User: The target is a sulfotransferase from Branchiostoma, possibly just one domain of it, and the binder is a 72-residue minibinder.

Target: MMSLPSQEPSQPVYYKGVKFDANHSPVAMEMAESFEVRDDDVFIAAYLKSGTTWTQQIVSLVCADGDISEVCKVPIFRRTPWLESVDRSGTGEPMPKLLEKAPSPRLMKTHLPYNMLPQQAKDGKGKIIYCARNVKDVVVSWHNMRRMVVRIPCGTWEENFKEFITPKEAYNGFWWDVIPEYWRHKDDGNMLFIKFEDMKKVRFVDKKIDRILK

Starting binder: MSDEEREEAIFELWQLSERTMIEYILAAESGEATQEDLEDGLASLVQFAIDAGLDLQDPQVQMVFEEFIDFM

Computed backbone of the complex, before any changes:
Amino acid sequence: MMSLPSQEPSQPVYYKGVKFDANHSPVAMEMAESFEVRDDDVFIAAYLKSGTTWTQQIVSLVCADGDISEVCKVPIFRRTPWLESVDRSGTGEPMPKLLEKAPSPRLMKTHLPYNMLPQQAKDGKGKIIYCARNVKDVVVSWHNMRRMVVRIPCGTWEENFKEFITPKEAYNGFWWDVIPEYWRHKDDGNMLFIKFEDMKKVRFVDKKIDRILK
Amino acid sequence: MSDEEREEAIFELWQLSERTMIEYILAAESGEATQEDLEDGLASLVQFAIDAGLDLQDPQVQMVFEEFIDFM
């Protein structure tokens, strides 16, 4: 297996008692809660390693009427900025601040628990596309990512698994708290709840995304 | 390499990454994609960066790799 060049692990950050990796910004998470949501904003949400990037690319393709060359003109991190992060490729400013000036429609990636989403989105503005994945696949994928990306602290498989199943130690919230909370909102008018496993089986996921975006 | 050459190479690296991800998604929908294809994709990105003379420690290069690994 190919590994990336060495760099030192970064210490986790904490927001409202929840652990996040160092790419997250507590300032950005605070700004995200009061973020001014536009009617056509799209929040592409998932737990870690649950199909966020897949969903980002599919949403991008839907918005571009299937034009791959058009989608590839702009890197994914600029097409679908990470709401609770900083501008890693530029100014270092909290992403919500940069998003204030972004043209509509804004497509935004997030790994936030539901209770940390923008209040206006929870009140029904914009659209939330949430992707969930089988928990066994999530924990394996998370372990594998940490082995390859040095900036995220990584232990043995057993240590990482124990961390994942321990509520106070899990990154981005405890899976068994986060996913059920999103599930309770699956019937909200601005929510599309999808399963990662279903994205591979049929192209009607593309149609579901197209319907909610229109 | 000049800043312009570096920026162009990083842009091309991003385009390769984006196309690889999208092609994988489409192949997976038809049942033709494997985990080995993802590993080969990452290896191709790393090789492209080396061939272009990019510094693998460059934060912008690392960001491309991290995004692809996150996709995997």
């Amino acid at each position: 297996m190919m590994s990336l060049p060495s760099q030192e692990p970064s210490q986790p950050v904490y927001y409202k008692g929840v652990k996040f990796d160092a790419n997250h910004s507590p300032v950005a998470m605070e700004m995200a809660e009061s973020f001014e949501v536009r009617d056509d904003d799209v929040f592409i949400a998932a737990y870690l390693k649950s199909g966020t990037t897949w969903t980002q690319q599919i949403v991008s393709l839907v918005c571009a009427d299937g034009d791959i060359s058009e989608v590839c003109k702009v890197p994914i991190f600029r097409r679908t900025p990470w709401l609770e992060s900083v501008d890693r490729s530029g100014t270092g400013e909290p992403m919500p601040k940069l998003l204030e000036k972004a043209p509509s429609p804004r497509l935004m990636k997030t790994h936030l628990p539901y209770n940390m989403l923008p209040q206006q989105a929870k009140d029904g503005k914009g659209k939330i596309i949430y992707c969930a994945r089988n928990v066994k696949d999530v924990v394996v994928s998370w372990h594998n990512m940490r082995r390859m990306v040095v900036r995220i602290p990584c232990g043995t498989w057993e240590e990482n698994f124990k961390e994942f199943i321990t509520p106070k130690e899990a990154y981005n919230g405890f899976w068994w708290d986060v996913i059920p909370e999103y599930w309770r909102h699956k019937d909200d008018g601005n929510m599309l709840f999808i399963k990662f496993e279903d994205m591979k089986k049929v192209r009607f996921v593309d149609k579901k995304i197209d319907r909610i975006l229109k | 390499m000049s800043d312009e050459e570096r920026e162009e190479a990083i842009f091309e690296l991003w385009q390769l990454s984006e196309r690889t991800m999208i092609e994988y998604i489409l192949a997976a929908e038809s049942g033709e994609a494997t985990q080995e294809d993802l590993e080969d994709g990452l290896a191709s990105l790393v090789q492209f960066a080396i061939d272009a003379g990019l510094d693998l420690q460059d934060p912008q290069v690392q960001m491309v790799f991290e995004e692809f690994i996150d996709f995997m």

What is the site like?

Model: It is mostly helical, with hydrophobic target residues such as W54, I68, I76 and F77 among basic ones such as K49, R79 and R88. The binder meets it mainly with helices 1 and 3. All structures and effects on binding here are a model's predictions, presumably reasonable but not measured.

User: The first trial edits binder M63, in helix 3, which rests against target F77 and R88. What does M63S do?

Model: It brings a large predicted loss. Serine keeps no steady contact, probably being too short to cover F77.

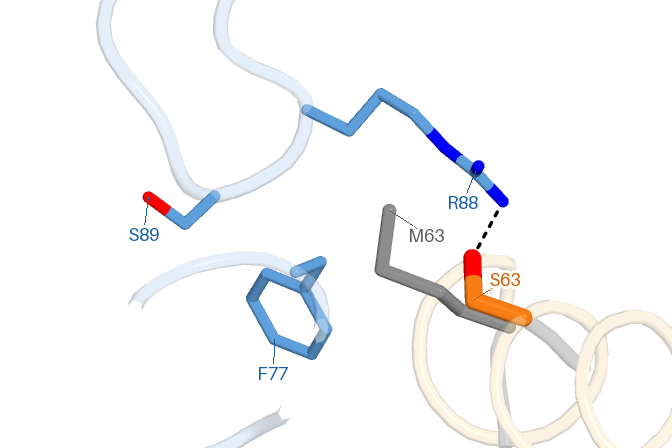
M63S near target F77 and R88, with the old side chain gray, the new one orange and target residues blue. Each close-up shows one of several predicted models, with close polar atoms joined by dashes; the discussion ignores those that don't recur across predictions.

User: What about I25P with E66F? I25, in helix 1, touches target W54, Q57 and I58; E66, in helix 3, forms salt bridges with target R88 and R151.

Model: The predicted loss is large. P25 retains only W54, and F66 trades its salt bridges for packing around target W82 and M145. Proline may also distort the helix, so either edit could be responsible.

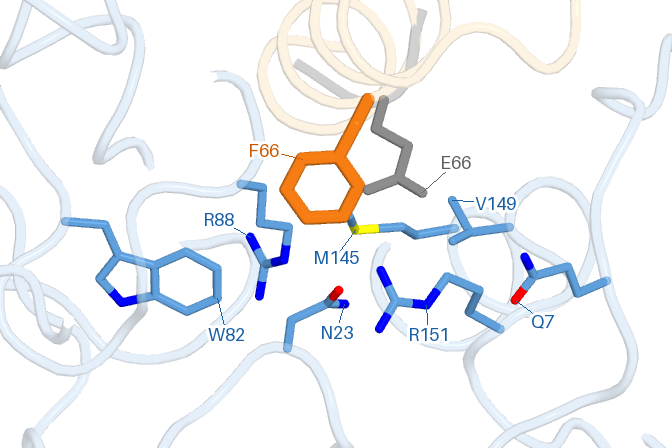
E66F with target W82, R88, M145 and R151.

User: And I22T with F71Y? I22 sits against target Q57, I68 and V71, and F71, near the binder's end, against target T53 and W54.

Model: Another large predicted loss, with no reliable binding pose. Both edits add hydroxyls to hydrophobic contacts, a possible cause, but there are no trustworthy new contacts to inspect.

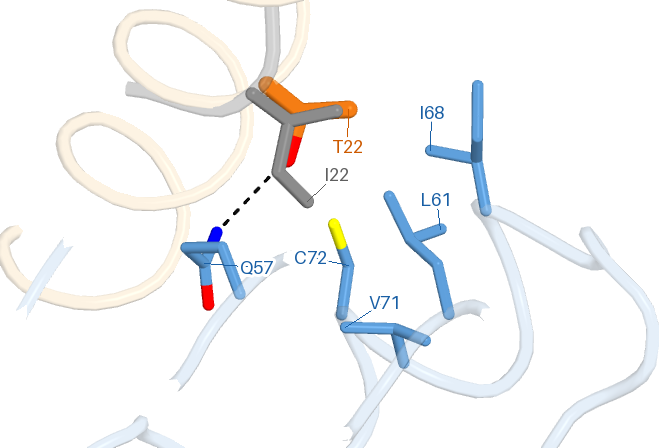
I22T with target Q57, I68 and V71.

User: E66Q with F71D changes the partner of target R88 and R151 and the ring beside W54. What follows?

Model: Again a large loss is predicted, and the placement is uncertain. Removing the charge that pairs with arginine and putting an acid against tryptophan could each hurt.

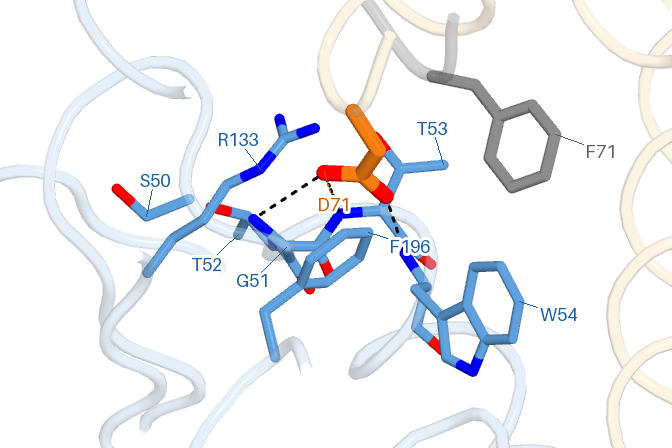
F71D with target T53 and W54.

User: How does M63L, at target F77 and R88, fare with F71Y, at T53 and W54?

Model: The pair gives a large predicted loss. Y71 keeps both partners, while L63 holds only F77. The lost R88 contact or the added hydroxyl may matter; the contacts don't settle it.

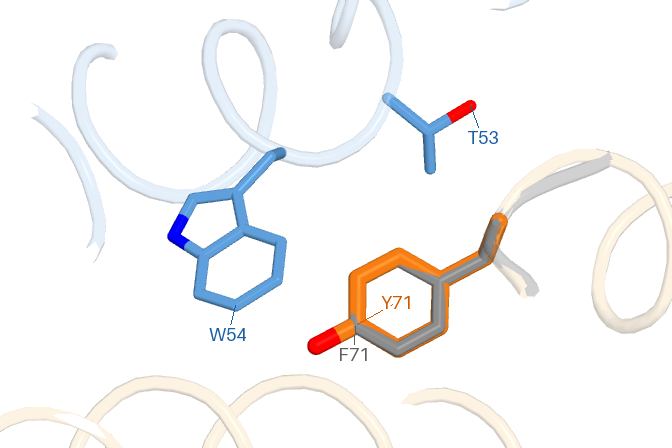
F71Y with target T53 and W54.

User: What if I22A, at target Q57, I68 and V71, accompanies M63E, at F77 and R88?

Model: A large predicted loss results. A22 reaches only I68, and E63 gains a salt bridge with R88 but leaves F77. The charge pair apparently cannot repay the combined sacrifice of hydrophobic packing.

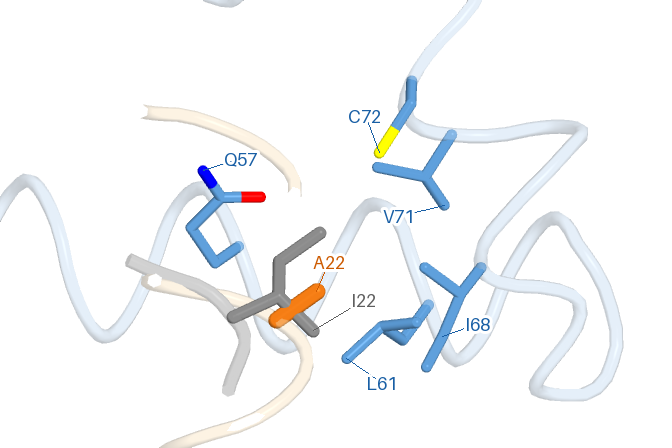
I22A with target Q57, I68 and V71.

User: Next is M63Q with I69W. M63 touches target F77 and R88; I69, in helix 3, touches target L4, M145, M148 and V149.

Model: This too is a large predicted loss. Q63 keeps F77 alone, and W69 packs only against M148, though its backbone still bonds to target K49. Tryptophan may fit poorly, but glutamine's polarity could also contribute.

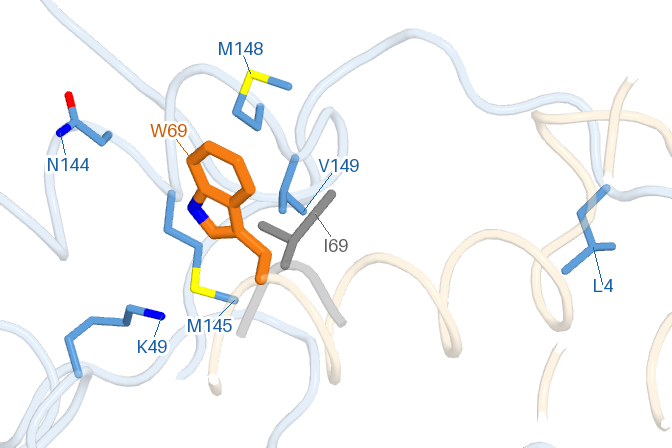
I69W with target M145, M148 and V149.

User: What does F71Q do alone, given the ring's contacts with target T53 and W54?

Model: It produces a large predicted loss. Glutamine stays against T53 but loses W54, suggesting that hydrophobic packing on this tryptophan matters. The starting design remains the running best.

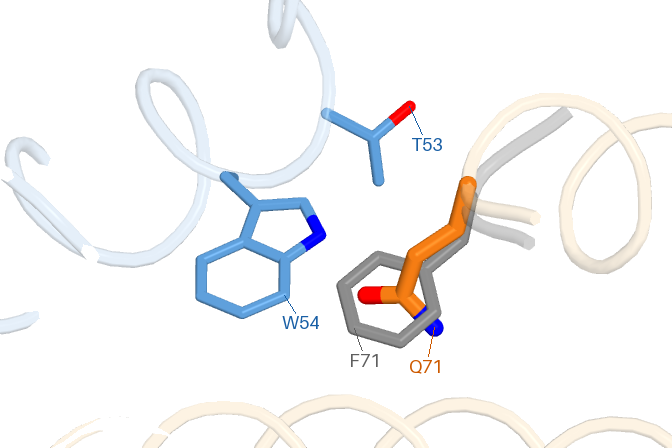
F71Q with target T53 and W54.

User: Binder F11, in helix 1, only grazes target K73. What happens with F11L?

Model: A predicted gain makes this the running best. Leucine settles against target P75, perhaps fitting where the rigid ring could not. Elsewhere, binder I22 reaches target L61 and binder E29 reaches target R203.

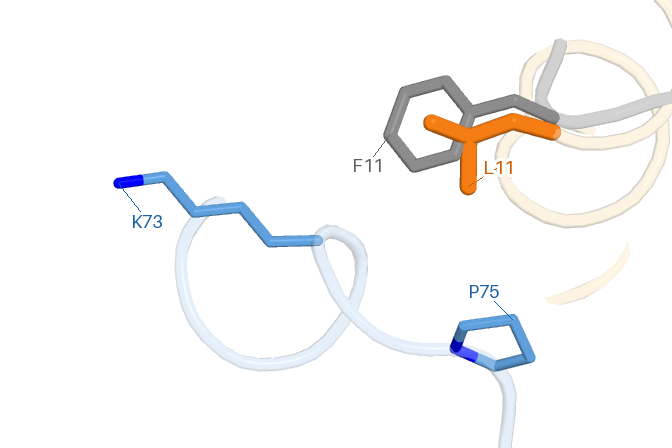
F11L with target K73 and P75.

User: On that design, what about W14D with E67Y? W14, in helix 1, lies against target P75, I76 and F77; E67, in helix 3, touches I76.

Model: Together they yield a predicted gain, and both carry forward. D14 keeps only P75, but Y67 packs against I76, F77 and target K109, also hydrogen bonding to that lysine. Tyrosine may take over the hydrophobic surface that tryptophan vacates, though the edits are not separated here.

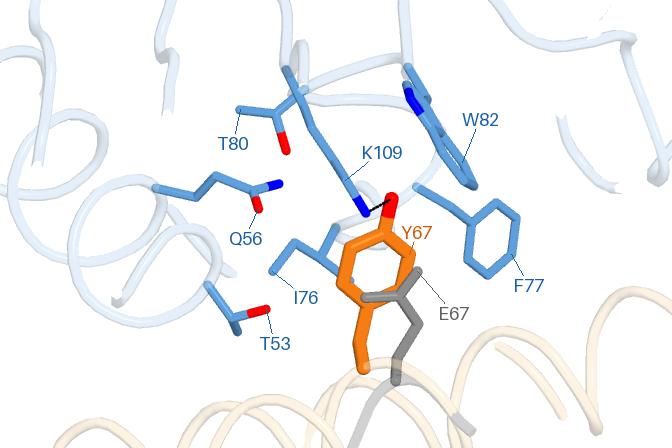
E67Y with target I76, F77 and K109.

User: Binder F65, in helix 3, has no lasting target contact in the running best. What does F65L do?

Model: The prediction is essentially unchanged, so the edit is not kept. Leucine touches target L4, a contact that seems to add little.

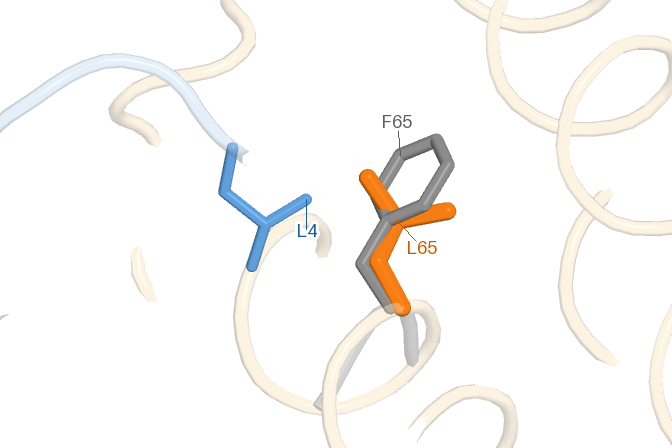
F65L with target L4.

User: How about I25T with E29Y? I25 now touches target W54 and Q57, and E29, also in helix 1, forms a salt bridge with target R203.

Model: That is a predicted loss. T25 keeps only W54, while Y29 gives up the salt bridge to touch target K200 and hydrogen bond to the backbone of target M199. These contacts probably don't replace the lost packing and charge pairing.

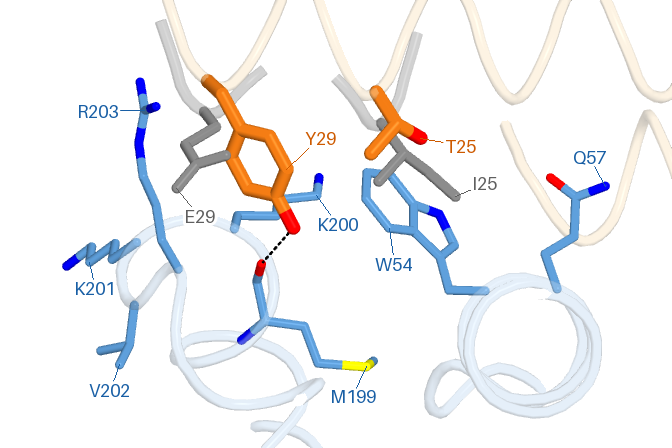
I25T and E29Y with target W54, Q57, K200 and R203.

User: And Y67D, where the tyrosine meets target I76, F77 and K109?

Model: A loss is predicted. Aspartate touches only I76 and, despite its charge, forms no salt bridge with K109. With glutamate also limited to I76, this supports a role for the ring's reach in the earlier gain.

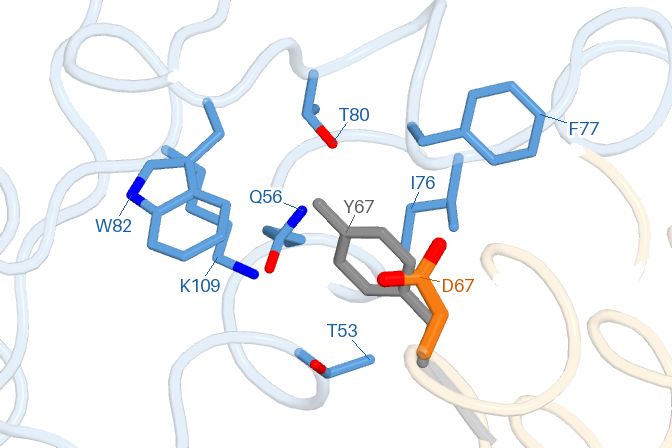
Y67D with target I76, F77 and K109.

User: Binder L16, in helix 1, makes no steady target contact. What comes of L16R?

Model: There is no appreciable predicted change, and the running best stands. Arginine finds no partner either, presumably because this position lies away from the target.

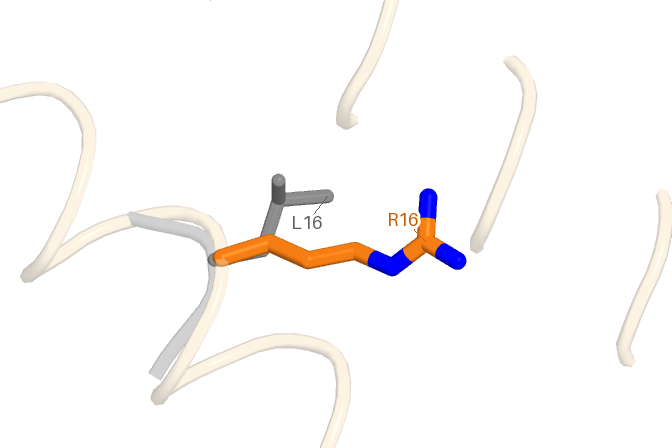
L16R, with no target residue close enough to draw.

User: What about E18T with Q60L? E18, in helix 1, hydrogen bonds to target Q57 and the I76 backbone and forms a salt bridge with R79. Q60, in helix 3, touches target F77 and S89 and hydrogen bonds to R78.

Model: The pair earns a predicted gain and becomes the running best. T18 hydrogen bonds to Q57 and R79, while binder D14 takes over the R79 salt bridge. L60 keeps F77 and S89 but drops the R78 bond. Less crowding of acids near R79 and a more hydrophobic neighbor for F77 are both plausible reasons.

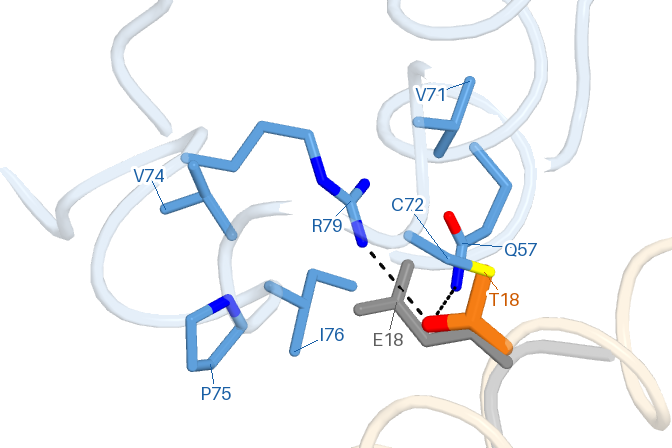
E18T with target Q57, C72 and R79.

User: How does M63Y with I69A compare? M63 still touches target F77 and R88, and I69 now touches M145 and M148.

Model: It is predicted to be about level, so neither edit stays. Y63 keeps both partners and adds target W82, while A69 retains only M145. Both may be tolerated, or their effects may cancel.

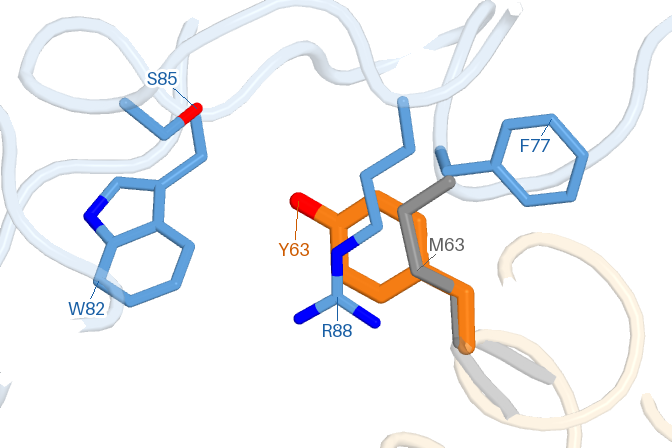
M63Y with target F77, W82 and R88.

User: And M63L, at target F77 and R88, with F65V, where the ring has no steady partner?

Model: Neither gain nor loss is predicted, leaving the running best in place. L63 holds both partners this time, and V65 touches target L4. This hints that F71Y drove the earlier loss alongside M63L, although the surrounding binder has changed.

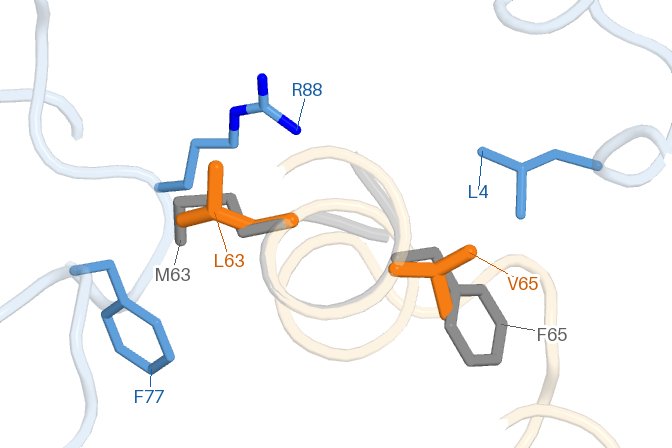
M63L and F65V with target L4, F77 and R88.

User: Which design is best overall?

Model: The one carrying F11L, W14D, E18T, Q60L and E67Y, a large predicted gain over the start, with a confidently modelled interface.

Final binder: MSDEEREEAILELDQLSTRTMIEYILAAESGEATQEDLEDGLASLVQFAIDAGLDLQDPLVQMVFEYFIDFM

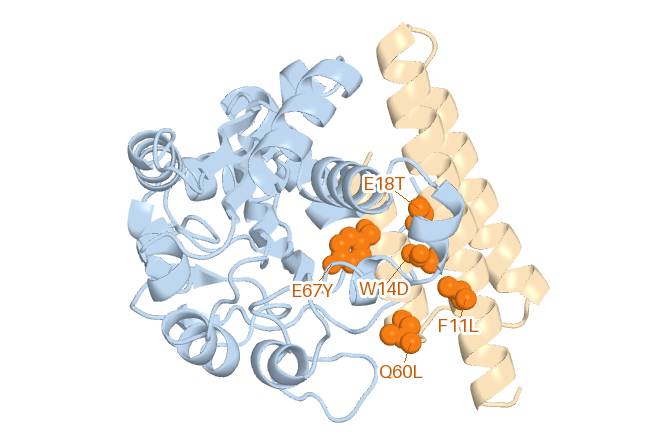
The final complex, with the target pale blue, the binder pale orange and side chains that differ from the start as orange spheres.

User: What does this target want from a binder?

Model: The predictions favor hydrophobic cover for target I76 and F77: tyrosine at binder 67, which also reaches target K109, and a sizable, largely nonpolar residue at 63. They also favor leucine at 11 against target P75 and phenylalanine at 71 against W54. From paired edits, and so less certainly, they favor leucine at 60 and isoleucine at 22 and 25.

Around this packing, the best design sets binder D14 and T18 against target R79, and binder E29, E66 and D70 against target R203, R88 and K49 respectively. Binder positions 16 and 65 appear tolerant. The predictions argue against small or polar replacements at 63 and 71 and an acid at 67, and more tentatively against proline at 25 or removing the charges at 29 and 66.